Designing a minibinder against a Sinomicrobium THUMP domain-containing protein

Our target is a THUMP domain-containing protein from Sinomicrobium, possibly just one domain of it. The site centers on the helix at its N-terminus, where hydrophobic side chains lie beside positively charged ones.

Here is the target: MLRYLKFLIRSTNQHGIHSPFVYVYVTRGLYRGRKYKGPKHRRILFRTMAYFKSKSIHIADLSDNNLCDALRKYFPGISVKPEGVSDISCYNKPLRPDEVSRFLNETIFKDDHILVLEKIHETPASEDAWQIVKKNTKVTVTVDLFYLGLVFFRKGQVREDFVIRP

And here is the starting binder, 82 residues long: GSYNDYWNPEQLKDLPPFERSFARAVERMRMATTIAELEDAYRDALDLVAANLPSEADQREIRAELETLFMRMRAMVEAAAQ

Folding the sequences together gives this model.
Amino acid sequence: MLRYLKFLIRSTNQHGIHSPFVYVYVTRGLYRGRKYKGPKHRRILFRTMAYFKSKSIHIADLSDNNLCDALRKYFPGISVKPEGVSDISCYNKPLRPDEVSRFLNETIFKDDHILVLEKIHETPASEDAWQIVKKNTKVTVTVDLFYLGLVFFRKGQVREDFVIRP
Amino acid sequence: GSYNDYWNPEQLKDLPPFERSFARAVERMRMATTIAELEDAYRDALDLVAANLPSEADQREIRAELETLFMRMRAMVEAAAQ
Repeated sequence: MLRYLKFLIRSTNQHGIHSPFVYVYVTRGLYRGRKYKGPKHRRILFRTMAYFKSKSIHIADLSDNNLCDALRKYFPGISVKPEGVSDISCYNKPLRPDEVSRFLNETIFKDDHILVLEKIHETPASEDAWQIVKKNTKVTVTVDLFYLGLVFFRKGQVREDFVIRP
Repeated sequence: GSYNDYWNPEQLKDLPPFERSFARAVERMRMATTIAELEDAYRDALDLVAANLPSEADQREIRAELETLFMRMRAMVEAAAQ
């Protein structure tokens, strides 16, 4: 509850969107996307994948049967690939600062890669990991949607962190 | 951008009653065009915190966040009145 109240207070102060990229994603992908079933963080993931037309995905925890089943249903043509070679990565395991830092530092990301971190506000450790992500030198844009965080590596973009109500 | 897209009723309908009322009070703070409107919304948000958070430490933490927002919105309302 407390983390969500802070998010509510902070989220409307980030509306000076200076990025047409983020604005169009939010208005067309996030708010007007297909209505999927499931928990909010998975519905947001699927709208994101559909908006960006993702053809391949890295899944950090392949034992997540709910995710894998939903991907087969909603994205039957999707290829599951290792980190660094997919269009999108779903980091669907507990966020620990040291593990997330190592993952970011050891992976080479394409400019148009999208990293999705699930449950970024679930614990103090996940919030610390999210702060590390926002400060990483490879990262140019972040979008905090409370239930998950989106991370972009676009070159030529001013570094910006957005807090947006899903 | 289009701020109205973020605050449509469909986004609020899944929230529990306290969180929904709190979100509305915070939005009223952001939409205020007078100091009186801003102060009324701020008071409502503080009252919701006092009534719904059981821990004094938690209440103090959220009050600090609300105060930061209030001071920023007050400056914006005062600047717009010039």

The binder's first and third helices lie against target Leu2, Leu5, Leu8 and Ile9, while binder Glu61 and Glu65 form salt bridges with target Lys6 and Arg10. Every structure and outcome here is computed by a model, and none is measured. Each design applies replacements to the running best, initially this starting binder.

We begin with Glu19Asn + Glu65Ala, a poorer predicted binder. Binder Glu19 rests on target Tyr4, and Glu65 touches target Lys6 and Ile9 besides making its salt bridge. Alanine cannot supply that charge, which may matter, but the new complex is too uncertain to inspect.

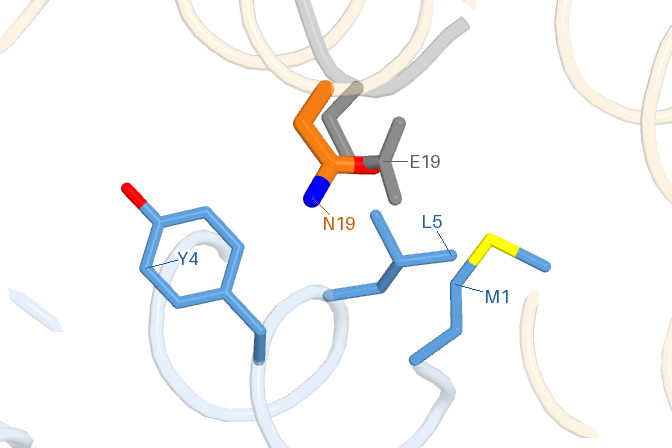
Glu19Asn beside target Met1, Tyr4 and Leu5, with the old side chain gray, the new one orange and target residues blue. Only one of the repeated predictions is pictured each time, with dashes for its possible hydrogen bonds; the text follows the consensus of the predictions, so the two can differ.

With Ala23Gly + Asp58Asn, computed binding goes down. The original residues meet target Leu8 and Leu2, respectively, and the variant has no reliable placement. Glycine removes a methyl group and tends to loosen helices, although either replacement could be responsible.

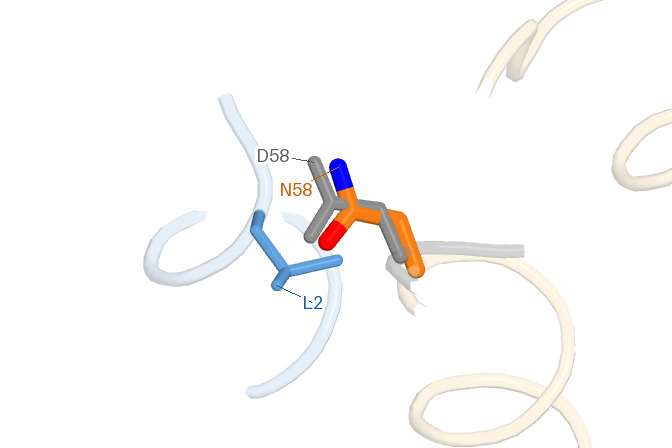
Asp58Asn beside target Leu2.

Asp5Asn + Trp7Arg, in the binder's opening loop, gives a predicted loss. Position 5 has no lasting contact either way. Binder Trp7 lies against target Arg165, and arginine gives up that contact, plausibly because a positive side chain is a poor partner for another.

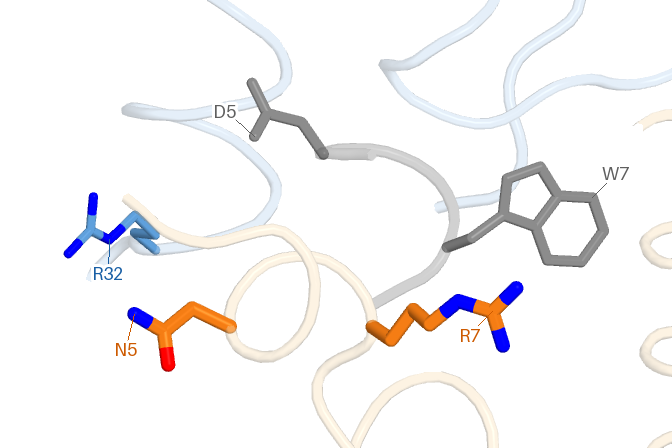
Asp5Asn + Trp7Arg with target Arg32, the old binder overlaid on the new pose.

Next is Glu10Tyr, and computed binding falls. The glutamate in this loop has no steady partner, and tyrosine only grazes target Arg47. Binder Arg30 also moves away from the like charge of target Arg165. Neither change explains the loss.

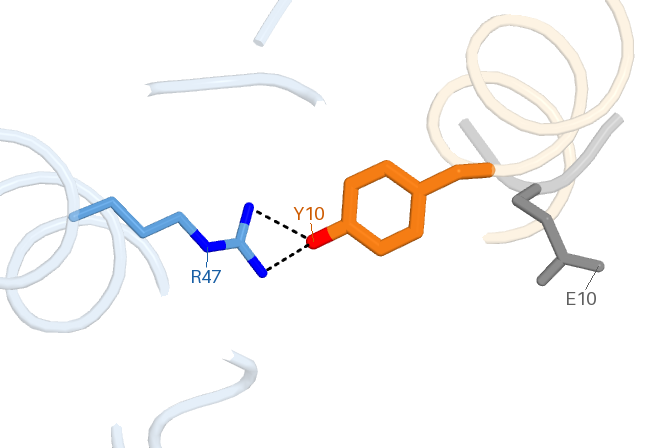
Glu10Tyr beside target Arg47.

Asp5Trp + Phe22Leu is a poorer predicted binder, which the model cannot place with confidence. Binder Asp5 has no stable contact, whereas Phe22 covers target Leu5 and Ile9. A smaller leucine might cover them less well, though the bulky tryptophan could also interfere.

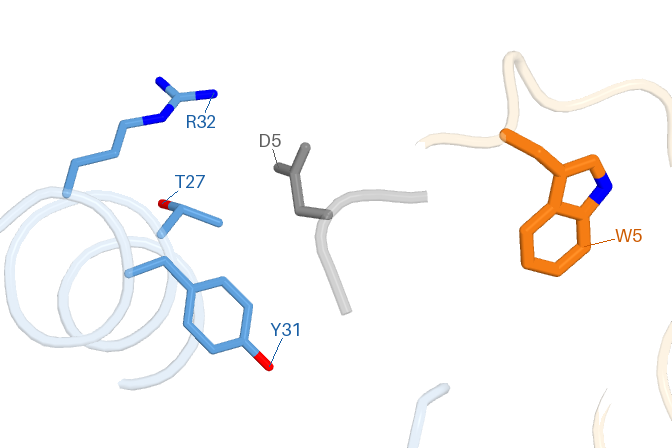
Asp5Trp with target Thr27, Tyr31 and Arg32, the variant overlaid on the earlier design's pose.

Glu10Tyr + Leu12Asp brings a predicted gain and becomes the running best. The binder shifts, and two previously unengaged loop positions find partners. Tyr10 nestles among target Lys119, His121, Glu122, Phe146 and Tyr147, hydrogen bonding to the backbone of His121 and Glu122. Tyrosine suits such a patch, offering both a broad ring and a hydroxyl. Binder Asp12 meets target Gly38 and Pro39 and forms a salt bridge with Arg43. Meanwhile, binder Phe22 gains target Leu8, and binder Trp7 leaves target Arg165. Since Glu10Tyr alone is a predicted loss, Asp12 seems to help the tyrosine reach this patch, but we never see Leu12Asp by itself.

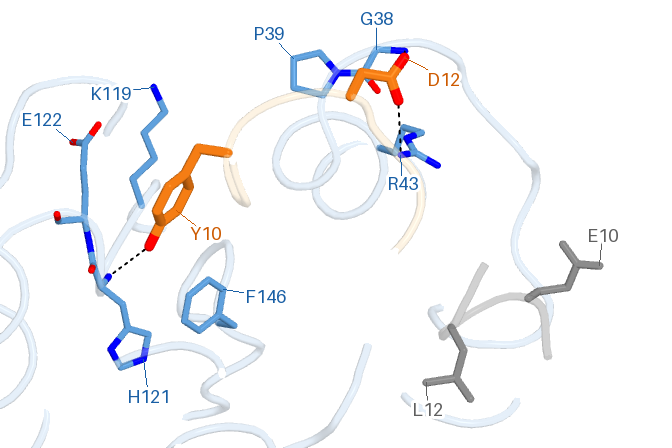
Glu10Tyr + Leu12Asp with target Gly38, Pro39, Arg43, Lys119, His121, Glu122 and Phe146, the old binder overlaid on the new pose.

On that background, Phe18Tyr + Arg30Phe sends computed binding sharply down, leaving no trustworthy arrangement. In the running best, binder Phe18 contacts target Met1 and Leu5, and binder Arg30 hydrogen bonds to the target backbone at Ile9 and Ser11. A phenylalanine side chain cannot make those bonds, a possible contributor to the loss.

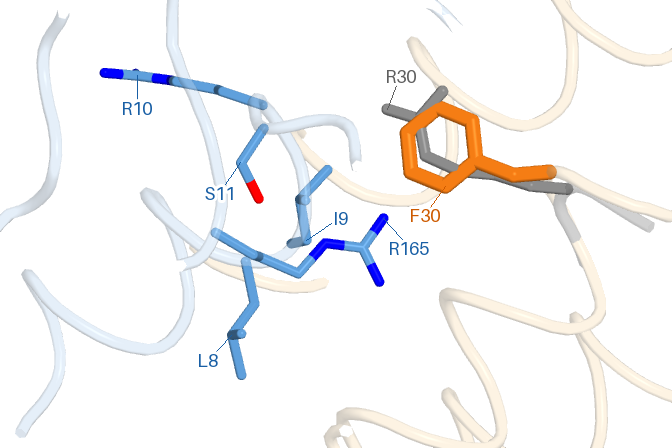
Arg30Phe among target Leu8, Ile9, Arg10, Ser11 and Arg165.

Phe18Tyr + Leu66Ile is a predicted loss. Binder Tyr18 keeps target Met1 but loses Leu5, while position 66, in the third helix, still meets target Ile9. The milder decline hints that Arg30Phe adds to the damage in the previous design.

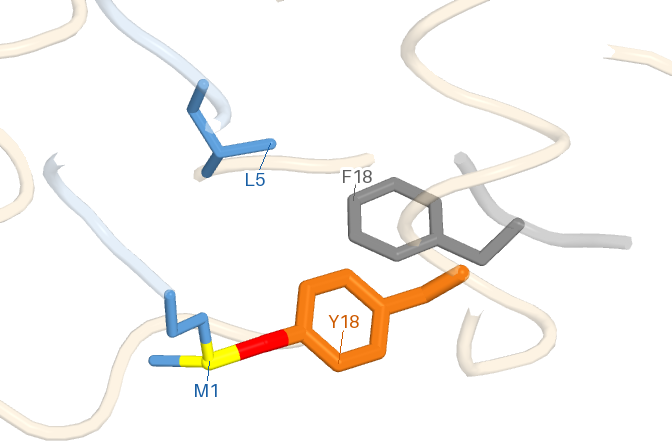
Phe18Tyr beside target Met1 and Leu5.

Phe18Gln + Leu66Ile leaves computed binding about level and is not kept. Binder Gln18 also holds only target Met1, so losing Leu5 cannot by itself explain the tyrosine result. Here the binder shifts: its Ile66 only brushes target Ile9, and its Val26 loses that residue. In exchange, binder Tyr6 reaches target Tyr31, and binder Trp7 reaches target Leu8 and Arg165, perhaps offsetting these and other lost contacts.

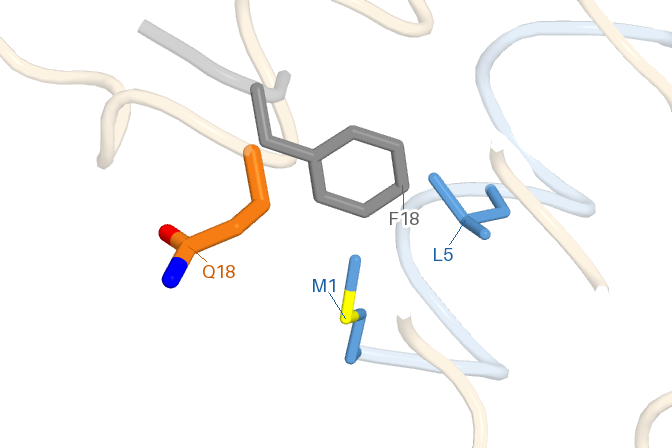
Phe18Gln beside target Met1 and Leu5.

Leu15Phe + Glu65Lys is a far poorer predicted binder. As the pose shifts, binder position 15 lets go of target Tyr4. Lys65 still touches target Lys6 and Ile9, but the salt bridge to Arg10 disappears. A positive charge among positive neighbors is a likely cost, though we cannot separate it from the loop replacement.

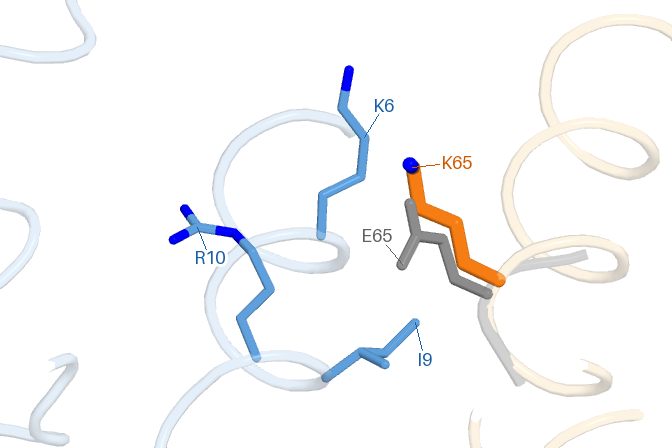
Glu65Lys beside target Lys6, Ile9 and Arg10.

With Lys13Glu, predicted binding is essentially unchanged, and the running best stays. Neither side chain engages the target steadily, which fits this loop position tolerating a charge reversal. Binder Leu53 loses target Met1 without evident cost.

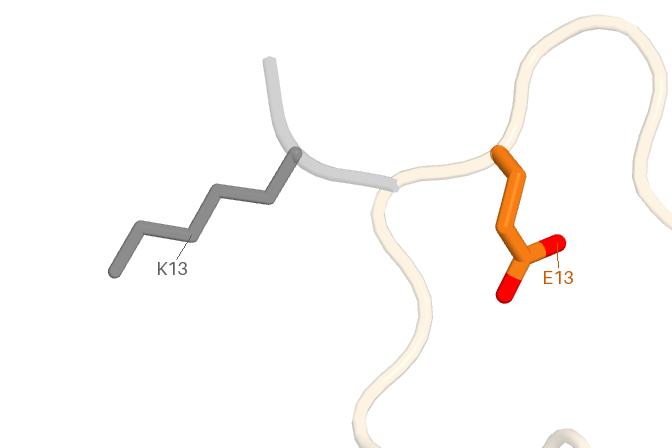
Lys13Glu, with the old binder overlaid on the new pose.

Ile62Trp + Leu69Trp produces a large predicted loss. From the third helix, binder Ile62 fits against target Leu2 and Leu5, and binder Leu69 against target Ile9. Two tryptophans may be too bulky between closely packed helices, although there is no dependable structure to confirm it.

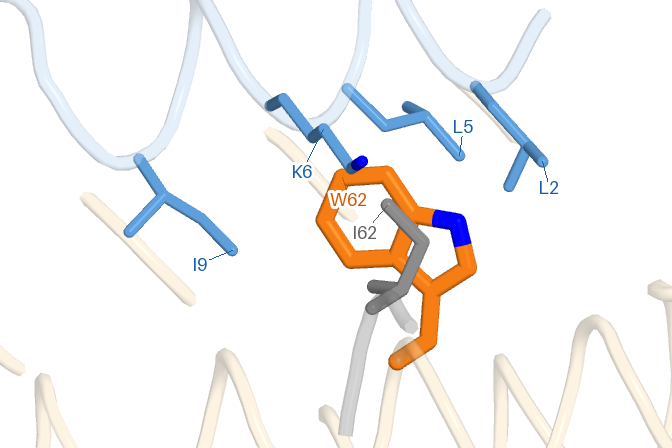
Ile62Trp among target Leu2, Leu5, Lys6 and Ile9.

Computed binding goes up with Leu53Ile + Val77Ile, and both replacements carry forward. Binder Ile53, in a loop, keeps target Leu5 but drops Met1, and binder Phe22 loses target Leu8. Position 77, in the third helix, has no persistent target contact before or after. The contacts do not explain this gain, and neither replacement can claim it alone.

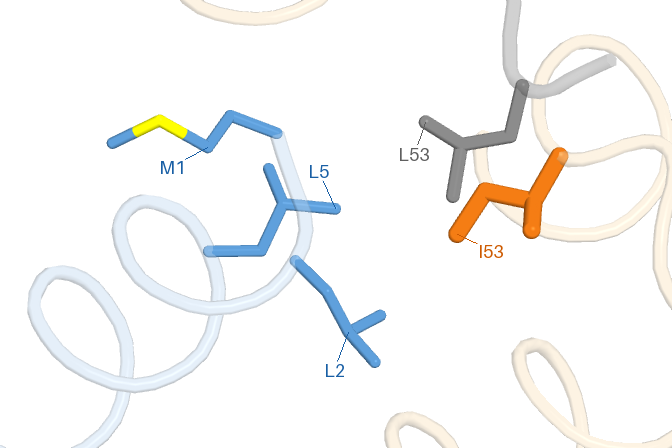
Leu53Ile beside target Met1, Leu2 and Leu5.

Glu19Pro makes a better predicted binder, our new running best. Both side chains rest on target Tyr4. Proline is often comfortable near the start of a helix, as here, and its ring suits aromatic neighbors. It may therefore steady the binder's first helix while offering that tyrosine a less polar surface.

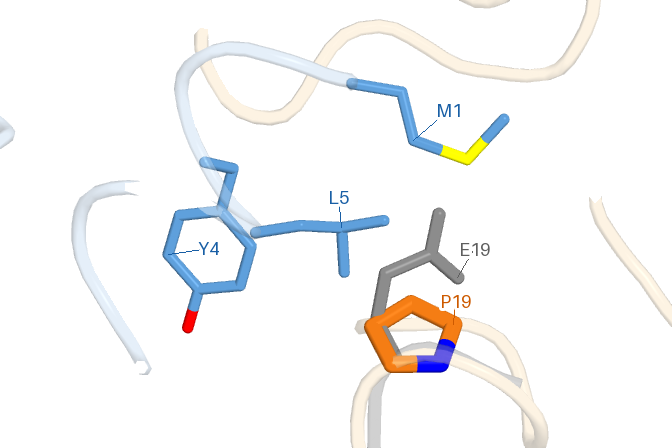
Glu19Pro beside target Met1, Tyr4 and Leu5.

Lys13Glu + Glu67Arg makes little difference to computed binding and is set aside. Binder Glu13 gains a backbone hydrogen bond with target Lys40, while binder Tyr3 loses target Met1, possibly an even trade. Position 67, in the third helix, remains without a steady target partner.

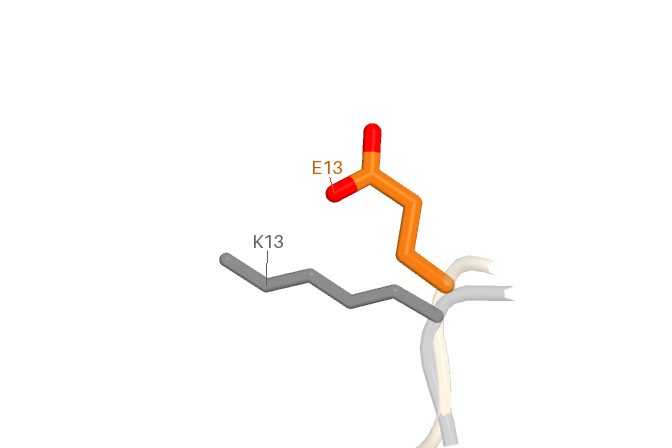
The Lys13Glu replacement in the binder.

For Tyr3Arg + Glu61Asp, predicted binding holds roughly steady, so the running best stands. Binder position 3 gives up target Met1 and Leu2. The shorter Asp61 no longer packs against target Lys6 but keeps the salt bridge, and binder Ile62 now touches that lysine, which may compensate.

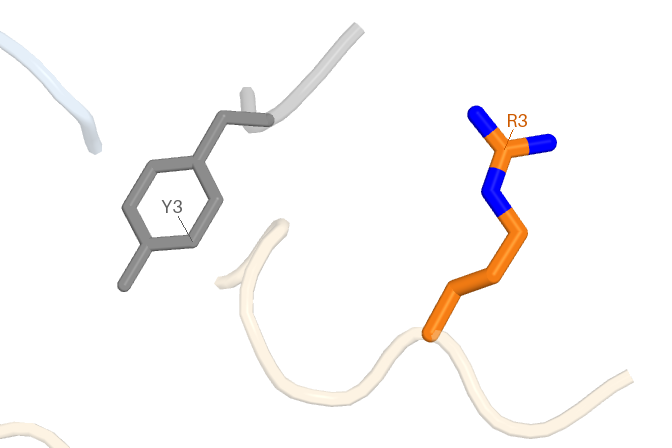
Tyr3Arg, with the old binder overlaid on the new pose.

The best design overall thus carries Glu10Tyr + Leu12Asp + Glu19Pro + Leu53Ile + Val77Ile. It is a far better predicted binder than the start, with a confidently modelled interface.

Its sequence is: GSYNDYWNPYQDKDLPPFPRSFARAVERMRMATTIAELEDAYRDALDLVAANIPSEADQREIRAELETLFMRMRAMIEAAAQ

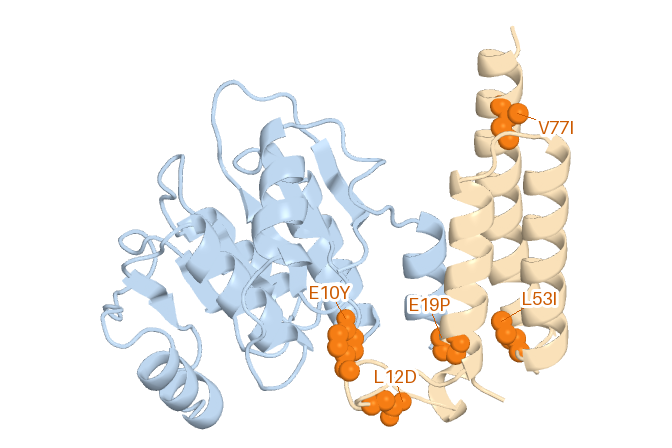
The whole final complex, with the target pale blue, the binder pale orange and side chains that differ from the start as orange spheres.

So what does this target want? The predictions favor a fitted hydrophobic face against target Leu2, Leu5, Leu8 and Ile9, supplied by binder Phe18, Phe22, Ala23, Val26, Ile62, Leu66 and Leu69. Around it, they favor acidic residues at binder positions 61 and 65 facing target Lys6 and Arg10, a hydrogen bond donor at binder position 30, and binder Leu15 and Pro19 against target Tyr4.

They also favor binder Tyr10 in the patch around target His121 and Phe146, when accompanied by Asp12, even though that aspartate has no steady contact in the final model. Binder Ile53 and Ile77 are favored as a pair, for unclear reasons, while position 13 tolerates either charge.

Finally, the predictions argue against tryptophans at binder positions 62 and 69, removing or reversing the charge at 65, phenylalanine at 30, tyrosine at 18, and smaller side chains at 22 and 23. Each of those cautions comes from paired replacements, so the individual blame remains an inference.